Student: My target is an SRPBCC family protein from Algoriphagus: MEKTIVTVTLPIPMDKAWEVIGAVGGVDTWSPIIKSCRIESTREGGLKRYCSAEQGELIEKILLLDHQNHVLSYAITEQPILPVSSLVSTIEVSGDDFQAVIKTTSTFEVNDGANPVEIKSMIEQIYTGSYAGIAALVTQAA

The starting design is an 82-residue minibinder: DDEEREKDVDLGDIEALEAELKKLRRELKSFERKLEEFEKSDDGDDSSQRKREIKFLKLEITVLKAQIELLEVMLEKLRKKQ

Modelled complex:
Amino acid sequence: MEKTIVTVTLPIPMDKAWEVIGAVGGVDTWSPIIKSCRIESTREGGLKRYCSAEQGELIEKILLLDHQNHVLSYAITEQPILPVSSLVSTIEVSGDDFQAVIKTTSTFEVNDGANPVEIKSMIEQIYTGSYAGIAALVTQAA
Amino acid sequence: DDEEREKDVDLGDIEALEAELKKLRRELKSFERKLEEFEKSDDGDDSSQRKREIKFLKLEITVLKAQIELLEVMLEKLRKKQ
């Protein structure tokens, strides 16, 4: 079991960062690697997020959506972007009217033959780039 | 032993963005040189492992380029607001 914690501070209001993240969908409007994104309700009453990247499709099961505490958690069993499995990520948004702080905690298994240090570095880069994209989106709309 | 990894990335103001851009540009050059060396290699290694490593390097470069472009856009917008 590998674990990463990435904390990114952005020059945008916390409420604007949560508006983007808490919408769950629309990832293709700010992520550097997602080409399309949609959400569907499951028969069990939960949510799934379907994303397409150059490397293939991702299916993310939403584990928690907490608008009061600004927390989104999701799971990916298998994915084509990184050689990892059983990924669970929890995103917590905090901050004030001037800066948003986004803490992302990820746990995962690394597939055979992959280097855990390199994978952890890439996860950090993907989340950092994604949240920079949120800041660019919010700043552009203002 | 599984080692927990923490990283703090500050993009909260112009000075922080400039520092991160400098770091990312150095990393991009390093990965581009590494990929060029792999692709110029004449060792004939056609293994599935080598193909996965090259694919991973290309993904790292793609993500770094996208990050740099986004930070450059953010930096320009913040400088105009001053």

How does it sit?

Tutor: All structures and outcomes here are computed predictions, not measurements. The binder's strand pairs with a target strand, with binder R5, K7, V9, L11 and G12 making backbone hydrogen bonds along target K3, I5, T7 and T9. Its second helix lies against the target's helical face: binder F56, L59, E60 and V63 gather around target M122, and binder M74 reaches target P11, A132, A135 and A136.

Student: What do the binder edits D8V and K55R do to affinity?

Tutor: They raise predicted affinity, so this variant becomes the parent sequence. Binder position 8 only grazes target T7 either way, though valine generally suits strands. Binder K55 has no steady contact, whereas arginine lies against target Q55 and hydrogen-bonds to its backbone. Either edit could be responsible.

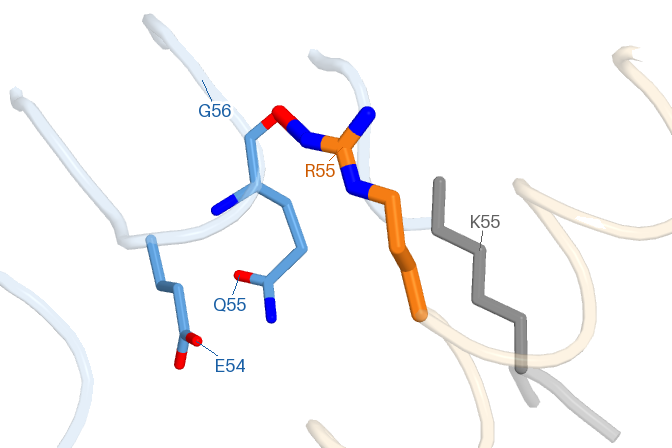
K55R near target E54, Q55 and G56, with the old side chain gray, the new one orange and target residues blue. In every panel, a dashed line is a polar contact in that particular model; some don't hold up in repeat predictions, and the text doesn't count them.

Student: Is a variant with E6M, F56L and L59R worth synthesizing for tighter binding?

Tutor: No, it is predicted to bind far worse, with no reliable placement. In the parent, binder E6 touches target I5, F56 meets target L82, P83 and M122, and L59 sits among target I33, Q55, I81 and M122. Arginine may be unwelcome in that largely greasy spot, but no edit is isolated.

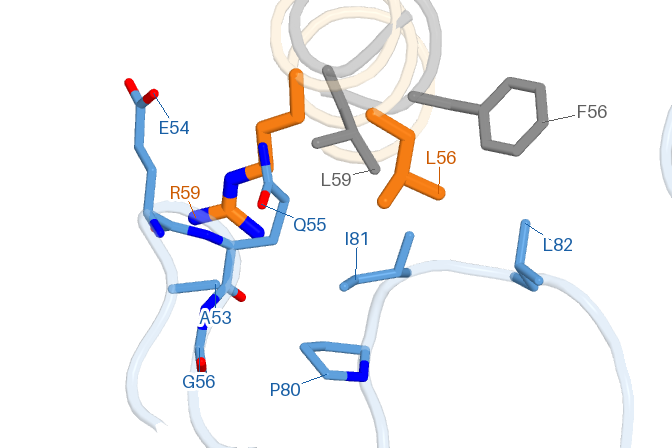
L59R and F56L overlaid on the parent's pose, near target Q55, I81 and L82.

Student: Is it true that K7Y with L11M would leave binding unaffected?

Tutor: No, predicted binding drops sharply, and the pose becomes uncertain. Both positions normally pair with the target's strand. Binder K7 also rests on the acidic target E124, and L11 on target V8, L10 and A132. Losing the charge or reshaping that hydrophobic contact could matter.

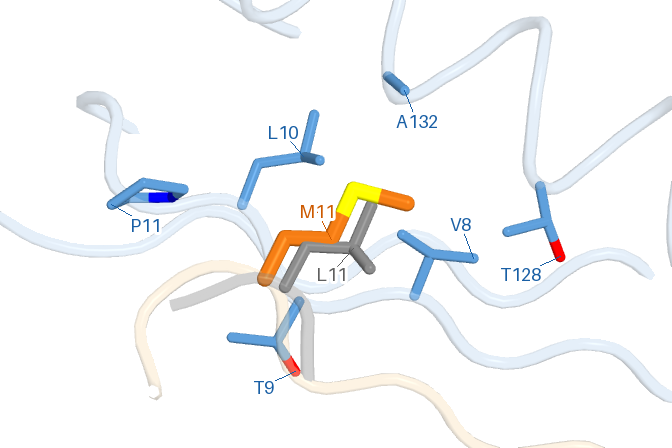
L11M near target V8, L10 and A132.

Student: What's your verdict on E6K, R55K and F56I: help, hindrance or neither?

Tutor: A large predicted hindrance, leaving no dependable pose. The variant reverses a charge beside target I5, removes the arginine that bonds to target Q55, and puts a beta-branched residue, less comfortable in helices, where phenylalanine meets target P83 and M122. Their effects can't be separated.

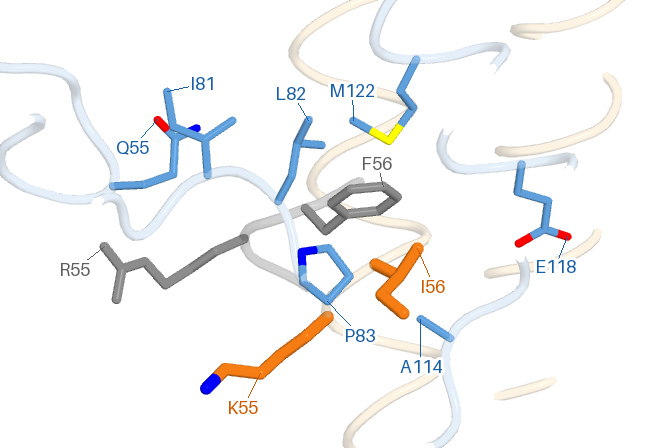
F56I and R55K near target Q55, P83 and M122.

Student: How do K7I and F56Y change affinity?

Tutor: They lower it greatly in the prediction, and the binder finds no convincing position. Isoleucine removes the positive charge near target E124, while tyrosine adds a hydroxyl by the nonpolar target L82, P83 and M122. Either might be costly.

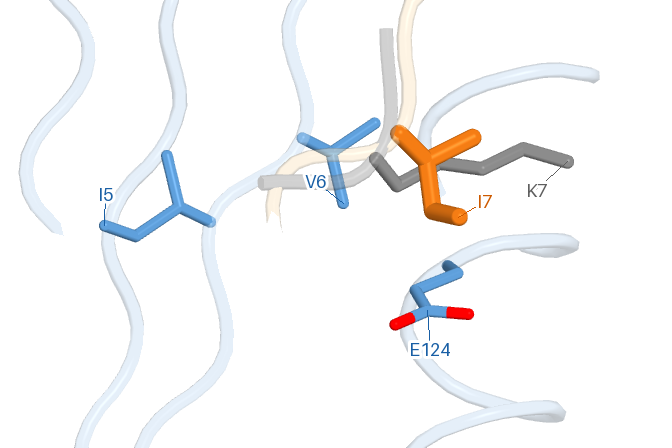
K7I near target I5, V6 and E124.

Student: Should I make E6Q, K7R and V9S?

Tutor: No, expect much weaker binding, with no trustworthy pose. All three sit in the binder strand that runs along target I5, T7 and T9. Arginine keeps lysine's charge, but serine favors strands less than valine does, which may loosen the pairing.

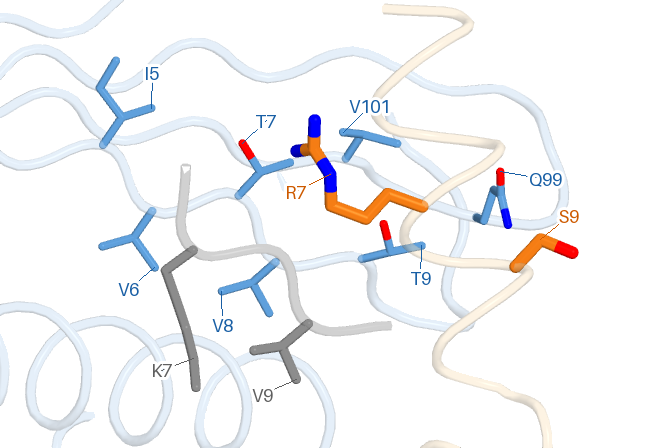
K7R and V9S overlaid on the parent's pose, near target I5, T7 and T9.

Student: Would L11V alone leave binding as it is?

Tutor: No, modelled binding falls steeply and the placement is again unreliable. This time one edit is responsible. Binder L11 reaches target V8, L10 and A132, where strand meets helix, and valine is probably too short or branched too early to fit the same way.

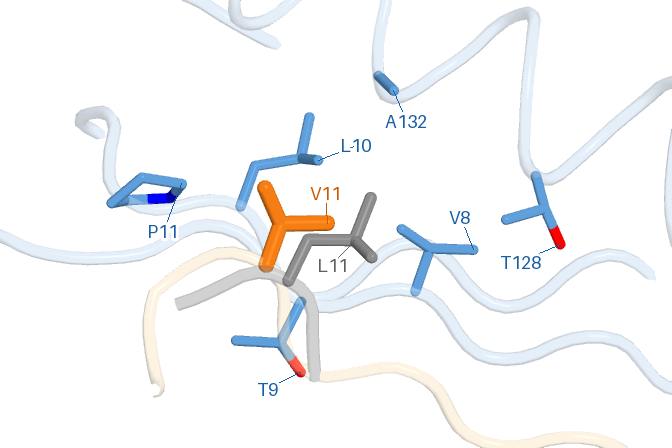
L11V near target V8, L10 and A132.

Student: Do E20Q, E60M and A66S help or hinder?

Tutor: They are a large predicted help, and this becomes the parent sequence. Binder E60 touches target M122, while methionine covers both M122 and Q125. Trading a charge for a flexible nonpolar chain plausibly suits that surface. Binder position 20 still only brushes target T128, and S66 has less contact with target P32 than alanine does. Elsewhere, binder Q67 gains a hydrogen bond to target Q125. The methionine is the tempting explanation, but it isn't tested alone.

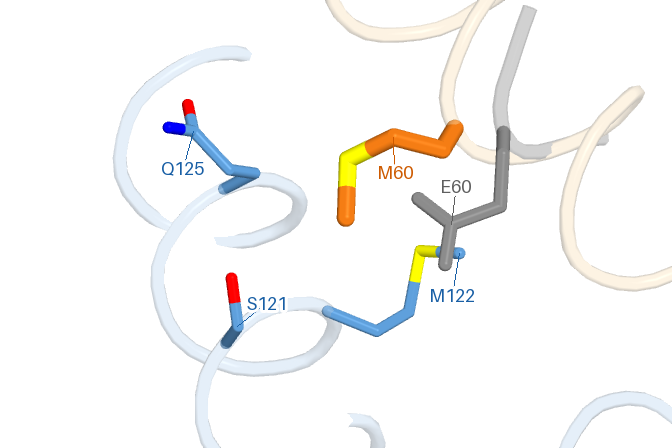
E60M near target S121, M122 and Q125.

Student: What does F56L do to affinity by itself?

Tutor: It raises predicted affinity, and the edit joins the parent sequence. Phenylalanine here lies against target E118 and M122. Leucine contacts P83 and M122 instead, and binder L59 regains target I81, though Q67 loses its hydrogen bond. Leucine seems to fit this hydrophobic patch better. Its earlier showing with E6M and L59R may therefore reflect those partners or the different parent.

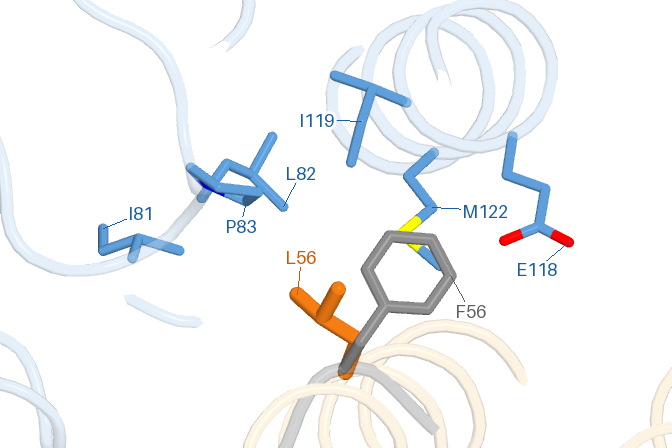
F56L near target P83, E118 and M122.

Student: Is G12S worth making?

Tutor: Probably not, as predicted binding is about the same. Binder G12 makes backbone hydrogen bonds to target T9 and Q99, while serine simply rests against Q99. Those bonds at the end of the pairing appear dispensable, and the parent stays.

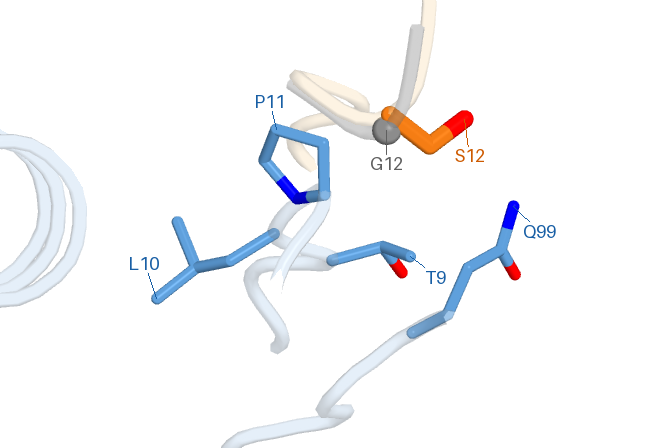
G12S near target T9 and Q99.

Student: Is it true that E6D, G12S and K34R together leave binding unaffected?

Tutor: Yes, essentially, in the prediction. Binder D6 keeps the contact with target I5, and S12 behaves as before. Binder K34 hardly reaches target E118, whereas arginine forms a salt bridge with it. That brings no net gain, perhaps because water competes for such charges.

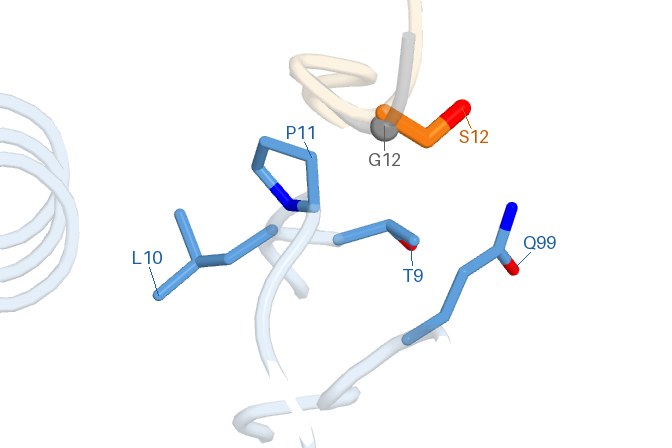
G12S, in this three-edit variant, near target T9, P11 and Q99.

Student: And your verdict on D2N with G12S?

Tutor: Neither help nor hindrance is predicted. Binder position 2 has no lasting target contact with either residue, and S12 again exchanges its backbone bonds for a touch on target Q99.

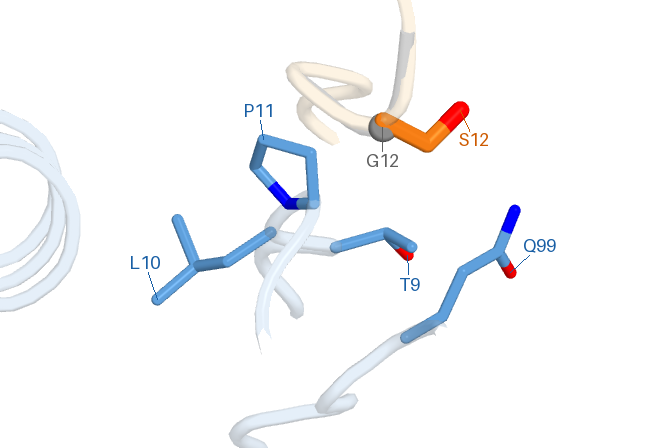
G12S, here accompanied by D2N, near target T9 and Q99.

Student: What happens to affinity with D2V, K7I and L56E?

Tutor: Predicted affinity falls. Binder position 2 remains out of contact, and I7 keeps lysine's backbone bonds and its contacts with target V6 and E124, so isoleucine there needn't break the pairing. Binder E56 keeps target M122 but loses P83, and L59 loses target I81. A charge in that hydrophobic patch is the likeliest cause.

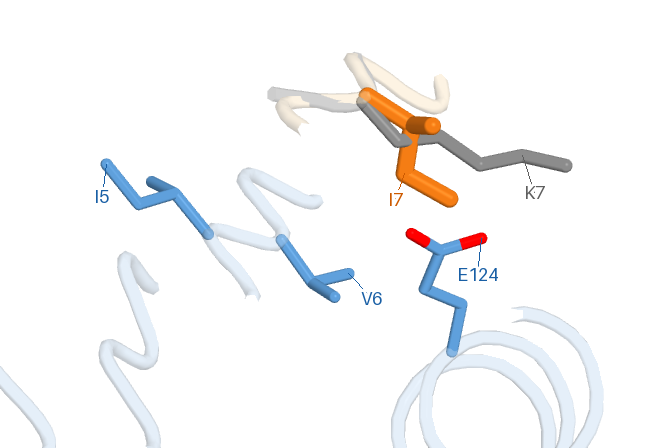
K7I beside target I5, V6 and E124.

Student: Would G12A, L64H and M74I be worth synthesizing?

Tutor: Probably not, since modelled binding hardly moves. Binder A12 swaps its backbone bonds for contact with target P11 and Q99, and H64 rests on target Q125, which leucine only skims. Binder I74 keeps target P11 but loses A135 and A136. Gains and losses may cancel.

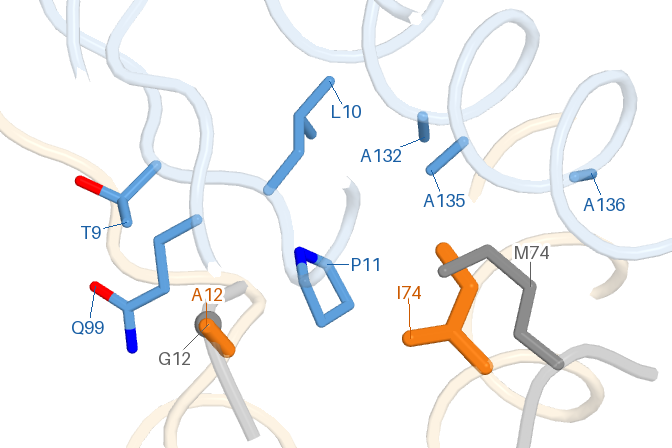
G12A and M74I near target P11, Q99, A135 and A136.

Student: Would binding be unaffected by E4D, Q20M and S66P?

Tutor: No, it is predicted to drop a long way. The shorter binder D4 loses target K3, and G12 loses its backbone bonds. Binder M20 and P66 make firmer contact with target T128 and P32, respectively. However, proline lacks the backbone hydrogen a helix needs, so it may distort the binder's second helix.

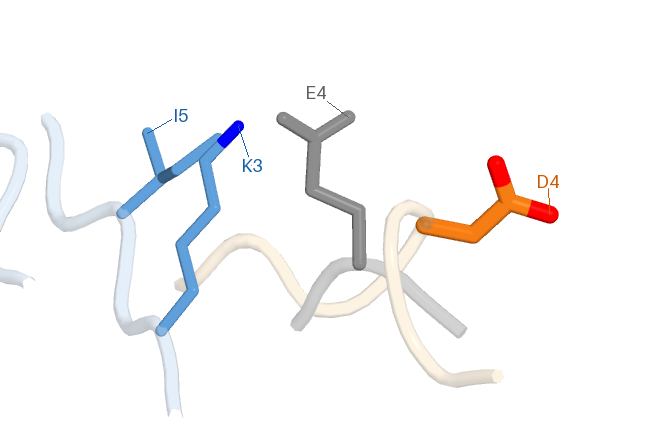
E4D near target K3 and I5.

Student: Are V9S, R52M and K77H a help or a hindrance?

Tutor: A predicted hindrance. Binder S9 keeps the strand pairing but loses valine's contact with target T128. Binder M52 still touches target P83 but cannot make arginine's hydrogen bond to the backbone of target G113. Binder H77 meets target T139, as lysine does. Either lost interaction could explain the decline.

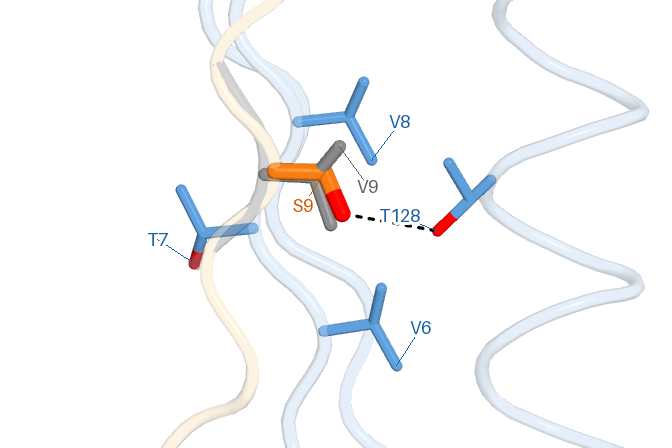
V9S near target T7, V8 and T128.

Student: Which design comes out best overall?

Tutor: The parent sequence carrying D8V, E20Q, K55R, F56L, E60M and A66S, which has a confident modelled interface and is predicted to bind far better than the start: DDEEREKVVDLGDIEALEAQLKKLRRELKSFERKLEEFEKSDDGDDSSQRKREIRLLKLMITVLKSQIELLEVMLEKLRKKQ

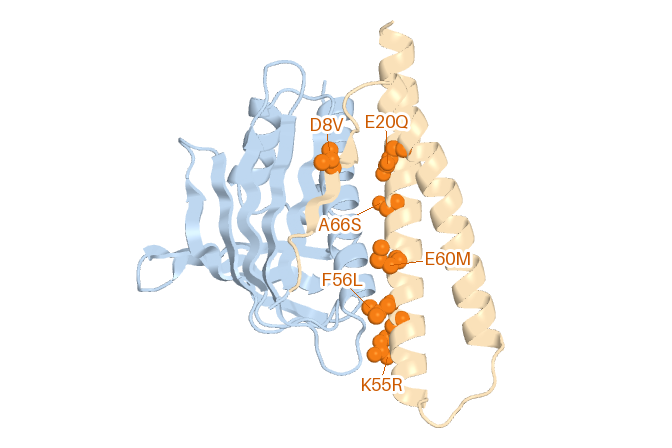
The final complex, with the target pale blue, the binder pale orange and side chains that differ from the start as orange spheres.

Student: So what does this target want from a binder?

Tutor: The predictions favor a paired strand and a helix with a largely nonpolar face. Binder positions 7, 9 and 11 carry the pairing with target I5, T7 and T9. Leucine at 11 clearly beats valine, and valine at 9 seems useful for reaching target T128.

On the helix, they favor leucine over phenylalanine at binder position 56, against target P83 and M122. The best design also has L59 on target I81, M60 across target M122 and Q125, V63 on target I126, and R52 bonding to the target's backbone, though none of these is tested alone. Binder positions 2 and 12 look tolerant.

The predictions argue against shortening L11 and, less certainly because other edits come with them, against charges at 56 or 59, serine at 9 and proline within the helix.